Mutations in a minibinder against a bacterial peptidase C39 domain-containing protein

The target is a bacterial peptidase C39 domain-containing protein, modelled with this sequence: MRRYSNVPQTSLPVSLQISGISLFRQTQPADCLAACTAMVLGYLGRSFPYADLLTLLGIGPYGAPRRNVLRLTVLDLHVNYGESTPDILSAYLKRRQPIIVFVDTGELPYWSESTNHAVVVAGLDDEAVLLYDPAFDSPQVAPREDFELAWLECDNMCALITK

The starting design is a 90-residue minibinder: MLEGMSEEERRAYLERMLDEALRPVRAELRELAGLPPESPEIVELRARSWAAIAAAAGELGFTDDEVRDGKVLFLLRFKEARAEVDAAAQ

All structures and effects described here come from computational assessment of the interface, not from experiment.

The first step changes E to D at position 38, in a binder loop, and is computed to be favorable. The glutamate only rests against target R66, whereas the aspartate keeps that contact and adds a hydrogen bond to the R66 backbone, probably because the shorter side chain places its carboxylate better. Elsewhere, binder R46 trades its salt bridge with target E153 for one with D155. This variant becomes the current lead.

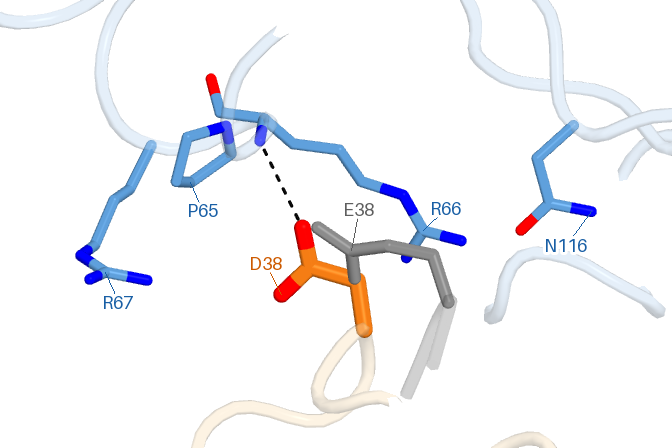
E to D at position 38, with the old side chain in gray, the new one in orange and target P65, R66, R67 and N116 in blue. These views use one predicted model apiece and draw its polar contacts as dashes; the text goes by what most predictions agree on, which may be fewer bonds.

Next comes K to N at position 71, in the binder's third helix, and the modelled interface deteriorates sharply. The lysine bridges two target carboxylates, E107 and E153. A short, neutral asparagine can form neither salt bridge, which may be why the variant cannot be placed reliably on the target. The lysine stays.

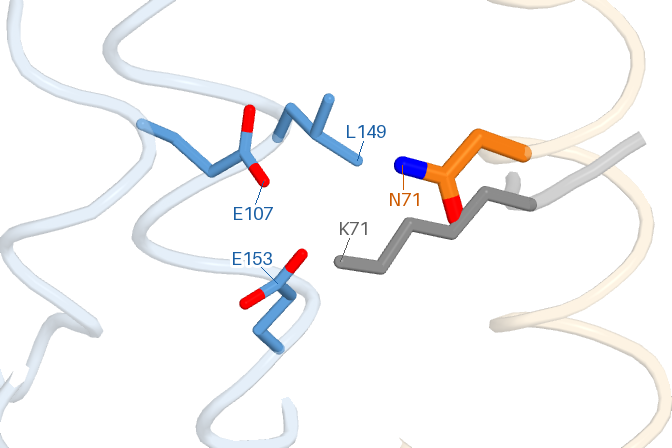
K to N at position 71, beside target E107, L149 and E153.

Two turns along the same helix, K to T at position 79 brings a large predicted loss. Binder K79 pairs with E83 on a target strand, and threonine has neither the charge nor the length to stand in for it. No convincing bound arrangement emerges, and the mutation is dropped.

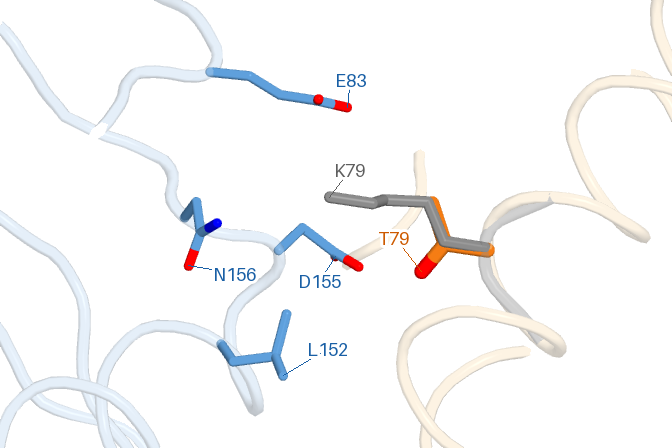
K to T at position 79, overlaid on the earlier design's pose near target E83, L152, D155 and N156.

The following step combines V to I at position 43, in the second helix, with D to G at position 65, in the third. The modelled interface improves. Valine has no consistent contact with the target, while the slightly larger isoleucine just reaches target N116. Position 65 makes no lasting contact as either residue. The new touch may contribute, but the two effects cannot be separated, and both mutations pass into the current lead.

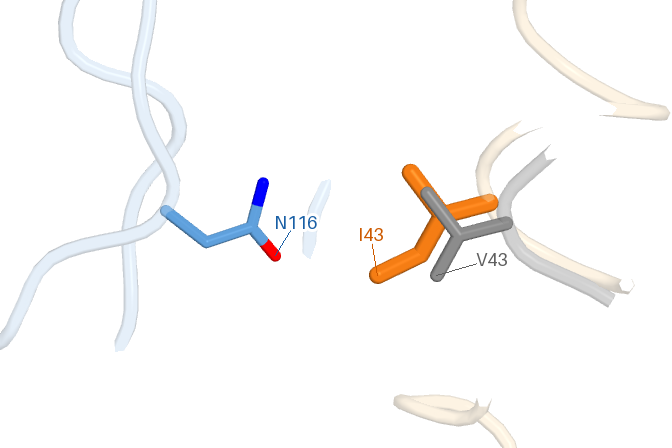
V to I at position 43, next to target N116.

Changing P to L at position 37, in the binder loop, is predicted to be very harmful. Proline only grazes target D155. Leucine settles against target E83 and M157, and binder K79 picks up packing with E83 and a hydrogen bond to target N156. Binder D38, however, loses its hydrogen bond to the target R66 backbone. Perhaps proline holds the loop in a shape that matters more than the added contacts. It is retained.

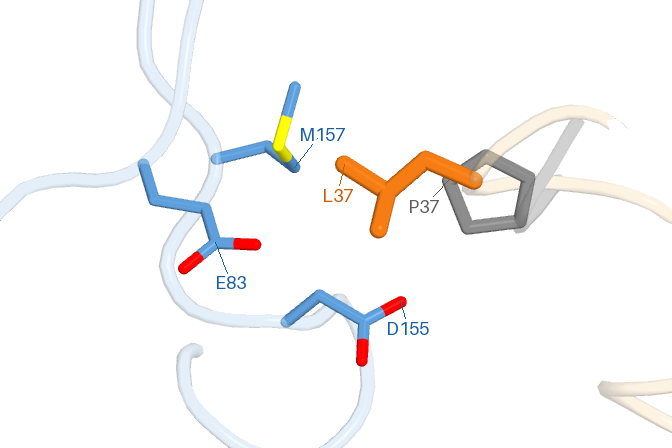
P to L at position 37, with target E83, D155 and M157.

With K to S at position 71, the design is expected to be a much weaker binder than the current lead. Serine's small hydroxyl is a poor substitute for a charged amine between target E107 and E153, and as with asparagine, the model finds no dependable way to seat the binder.

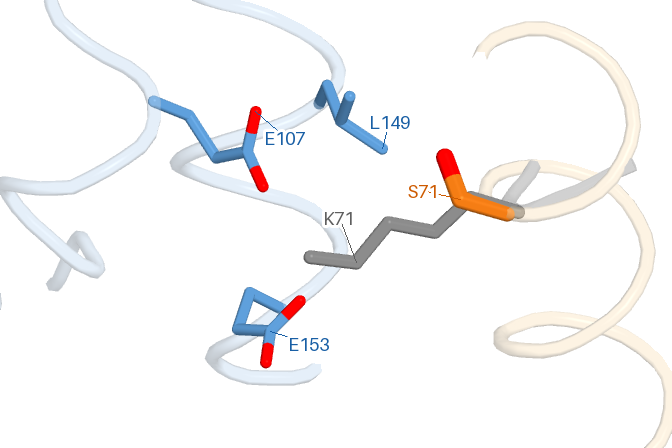
K to S at position 71, superimposed on the earlier design's pose beside target E107, L149 and E153.

In the third helix, L to M at position 75 is computed to be strongly unfavorable. Both side chains lie against target L152 and E153, so the contacts do not explain the difference. Branched leucine may simply fit this surface better than the more flexible methionine. The current lead keeps its leucine.

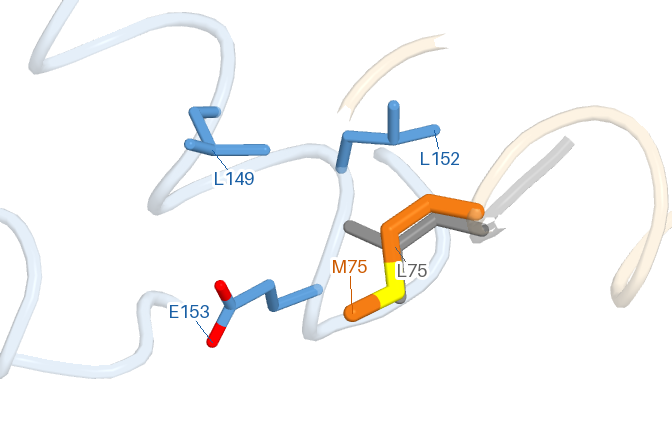
L to M at position 75, facing target L149, L152 and E153.

The next step pairs D to Q at position 38 with V to W at position 72, and the modelled interface deteriorates markedly. In the third helix, valine only brushes target L149 and L152, while tryptophan makes fuller contact with both and with E148. In the loop, glutamine gives up the backbone hydrogen bond to target R66 and hardly reaches that residue. The lost bond could be responsible, as could the bulk of the indole ring, and neither mutation is kept.

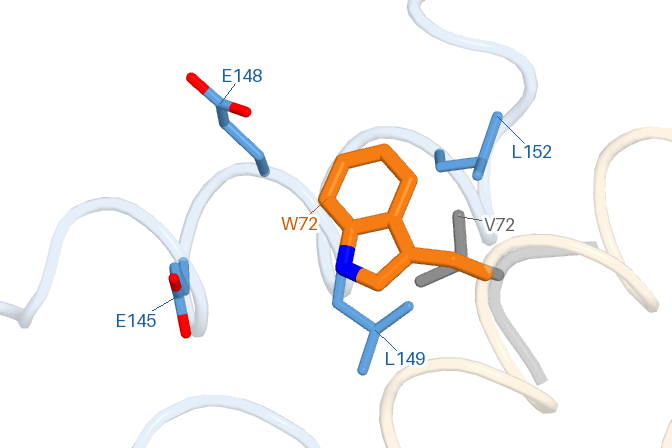
V to W at position 72, with target E145, E148, L149 and L152.

Making K to Y at position 71 together with R to Q at position 82 gives a large predicted loss. This removes two positive charges from the third helix, the lysine that pairs with target E107 and E153 and the arginine that pairs with target D155. The binder's placement becomes uncertain. Since other replacements of K71 do that on their own, the step says little about R82.

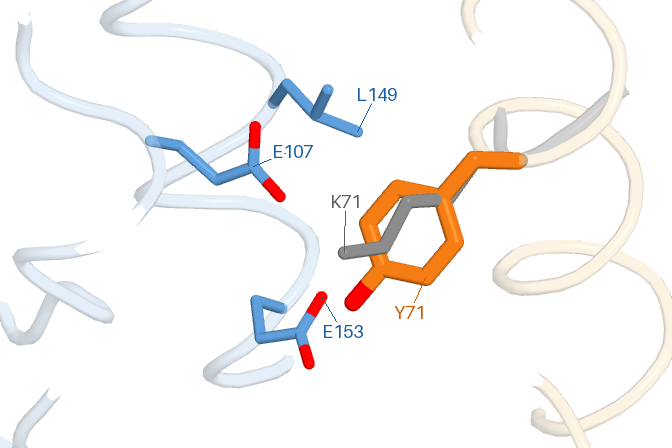
K to Y at position 71, laid onto the earlier design's pose near target E107, L149 and E153.

Two charge-preserving mutations follow, D to E at position 38 and R to K at position 68, and together they are predicted to be very harmful. In the current lead, R68 of the third helix forms a salt bridge with target D146 and leans on L149. Lysine keeps both interactions and adds a bridge to target E145. Glutamate at 38, meanwhile, loses the hydrogen bond to the target R66 backbone. Undoing the first step plausibly costs something, though the lysine's share is unknown. Both are discarded.

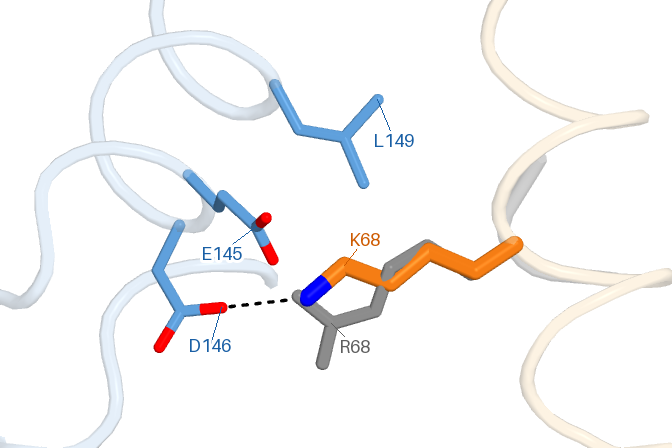
R to K at position 68, beside target E145, D146 and L149.

Putting L to R at position 75 into the current lead is computed to be highly unfavorable. Leucine covers target L152 and E153, and with arginine there is no trustworthy model of the complex. Despite the acidic residues nearby, this spot seems to call for a compact nonpolar side chain.

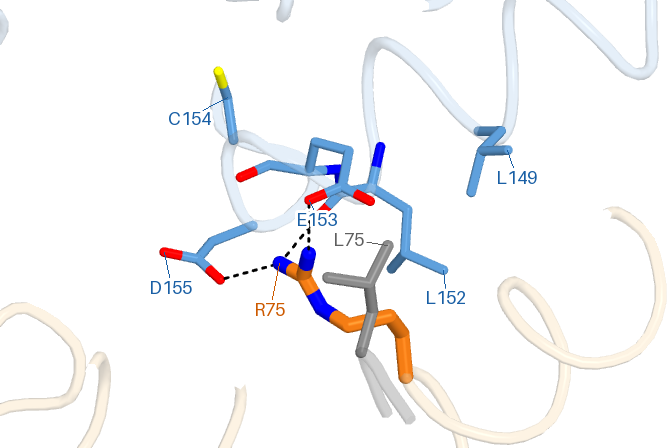
L to R at position 75, overlaid on the earlier design's pose with target L149, L152, E153, C154 and D155.

For K to N at position 79, the predicted loss is again large. The neutral amide cannot reproduce the salt bridge to target E83, and the variant has no well-defined position on the target.

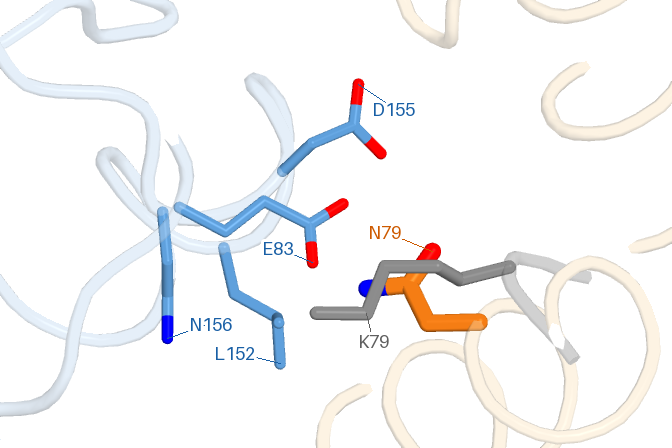
K to N at position 79, set on the earlier design's pose near target E83, L152, D155 and N156.

The variant with K to H at position 79 is also expected to be a far weaker binder. Histidine is shorter than lysine and mostly uncharged at neutral pH, and the binding mode is once more unresolved. Taken with threonine and asparagine, this suggests that target E83 needs a long, positively charged partner, and K79 remains.

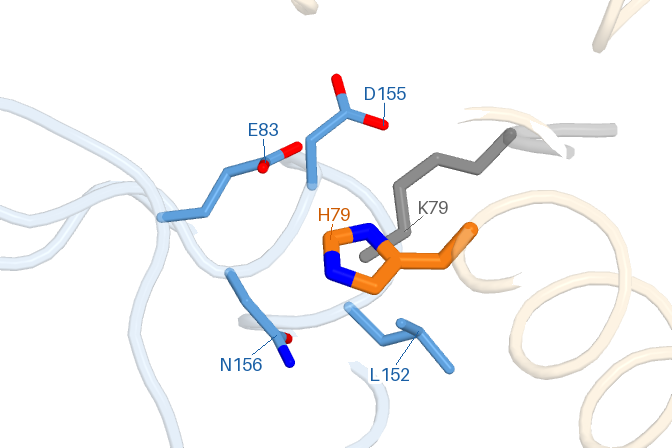
K to H at position 79, superimposed on the earlier design's pose with target E83, L152, D155 and N156.

Changing R to V at position 68 is computed to be unfavorable, though less severely than the mutations at 71, 75 and 79. Valine loses both the salt bridge to target D146 and the contact with L149, and gains nothing stable in return. The arginine appears to play a supporting role, and it stays in the current lead.

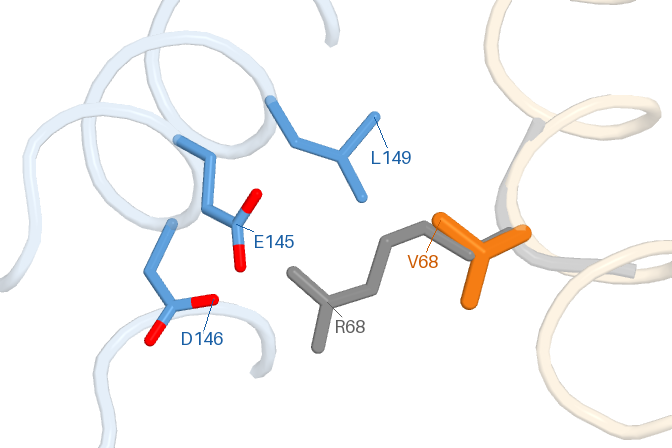
R to V at position 68, near target E145, D146 and L149.

In the second helix, R to K at position 46 yields a large predicted gain. By this point the arginine hydrogen bonds to the backbone of target E153 but no longer shows the D155 salt bridge seen after the first step. Lysine makes both interactions, and binder K79 also comes to rest against target D155. The compact amine probably fits between backbone and carboxylate more readily than the broad guanidinium does. This variant becomes the current lead.

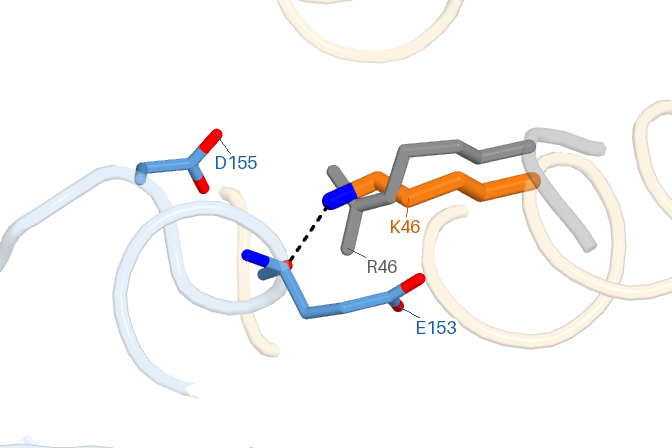
R to K at position 46, with target E153 and D155.

Then G to A at position 34, in a binder loop, is combined with K to E at position 46, and the modelled interface deteriorates badly. The glycine has no regular contact with the target, whereas the lysine engages target E153 and D155, where a glutamate would likely be repelled. The complex can no longer be modelled with confidence. Charge reversal is the likelier cause, but alanine could also strain the loop, and neither mutation is adopted.

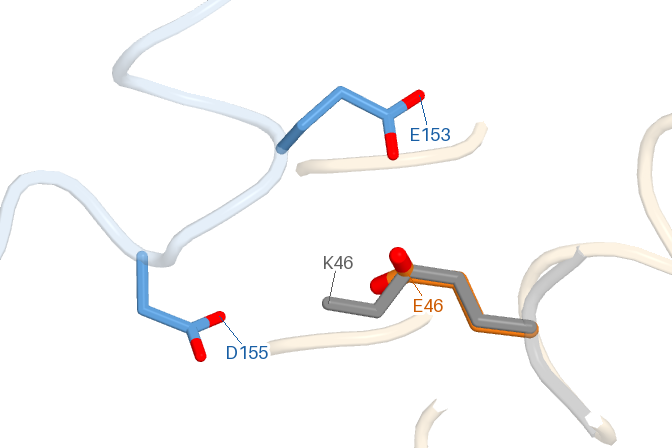
K to E at position 46, laid onto the earlier design's pose beside target E153 and D155.

The best design overall carries E to D at position 38, V to I at position 43, R to K at position 46 and D to G at position 65. Its interface is predicted with confidence, and it is expected to be a much stronger binder than the starting design.

Its sequence is: MLEGMSEEERRAYLERMLDEALRPVRAELRELAGLPPDSPEIIELKARSWAAIAAAAGELGFTDGEVRDGKVLFLLRFKEARAEVDAAAQ

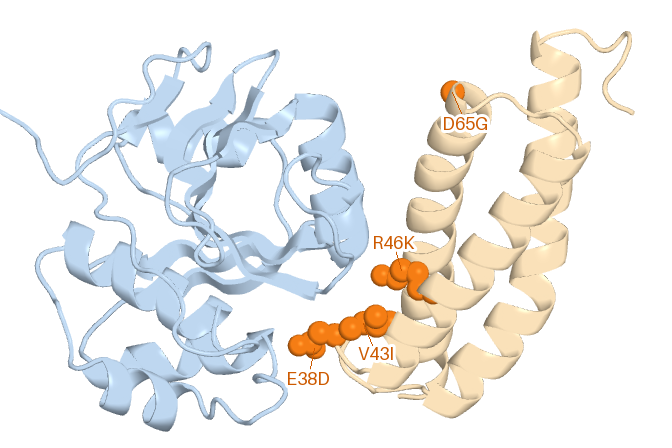
The final complex, with the target in pale blue, the binder in pale orange and the side chains that differ from the start as orange spheres.

Against this target, the predictions favor a helix that presents long, positively charged side chains around a small nonpolar center. Binder K71 pairs with target E107 and E153, and binder K79 with target E83, and neither tolerates any replacement tried. On the flanks, binder R68 engages target D146 and the E145 backbone, while binder R82 pairs with target D155. At the center, binder L75 and L76 cover target L152, with leucine much preferred to methionine or arginine at 75.

Outside that helix, the models favor precise reach. Lysine at binder position 46 serves both the target E153 backbone and D155, and aspartate at 38 meets the target R66 backbone, with proline preferred to leucine beside it at 37. Binder I43 lies against target N116, although its benefit is only seen together with G65. The predictions argue against neutralizing or reversing the positive charges, putting a charge in the nonpolar center, and accepting extra hydrophobic contact at the price of the loop's hydrogen bond to the target backbone.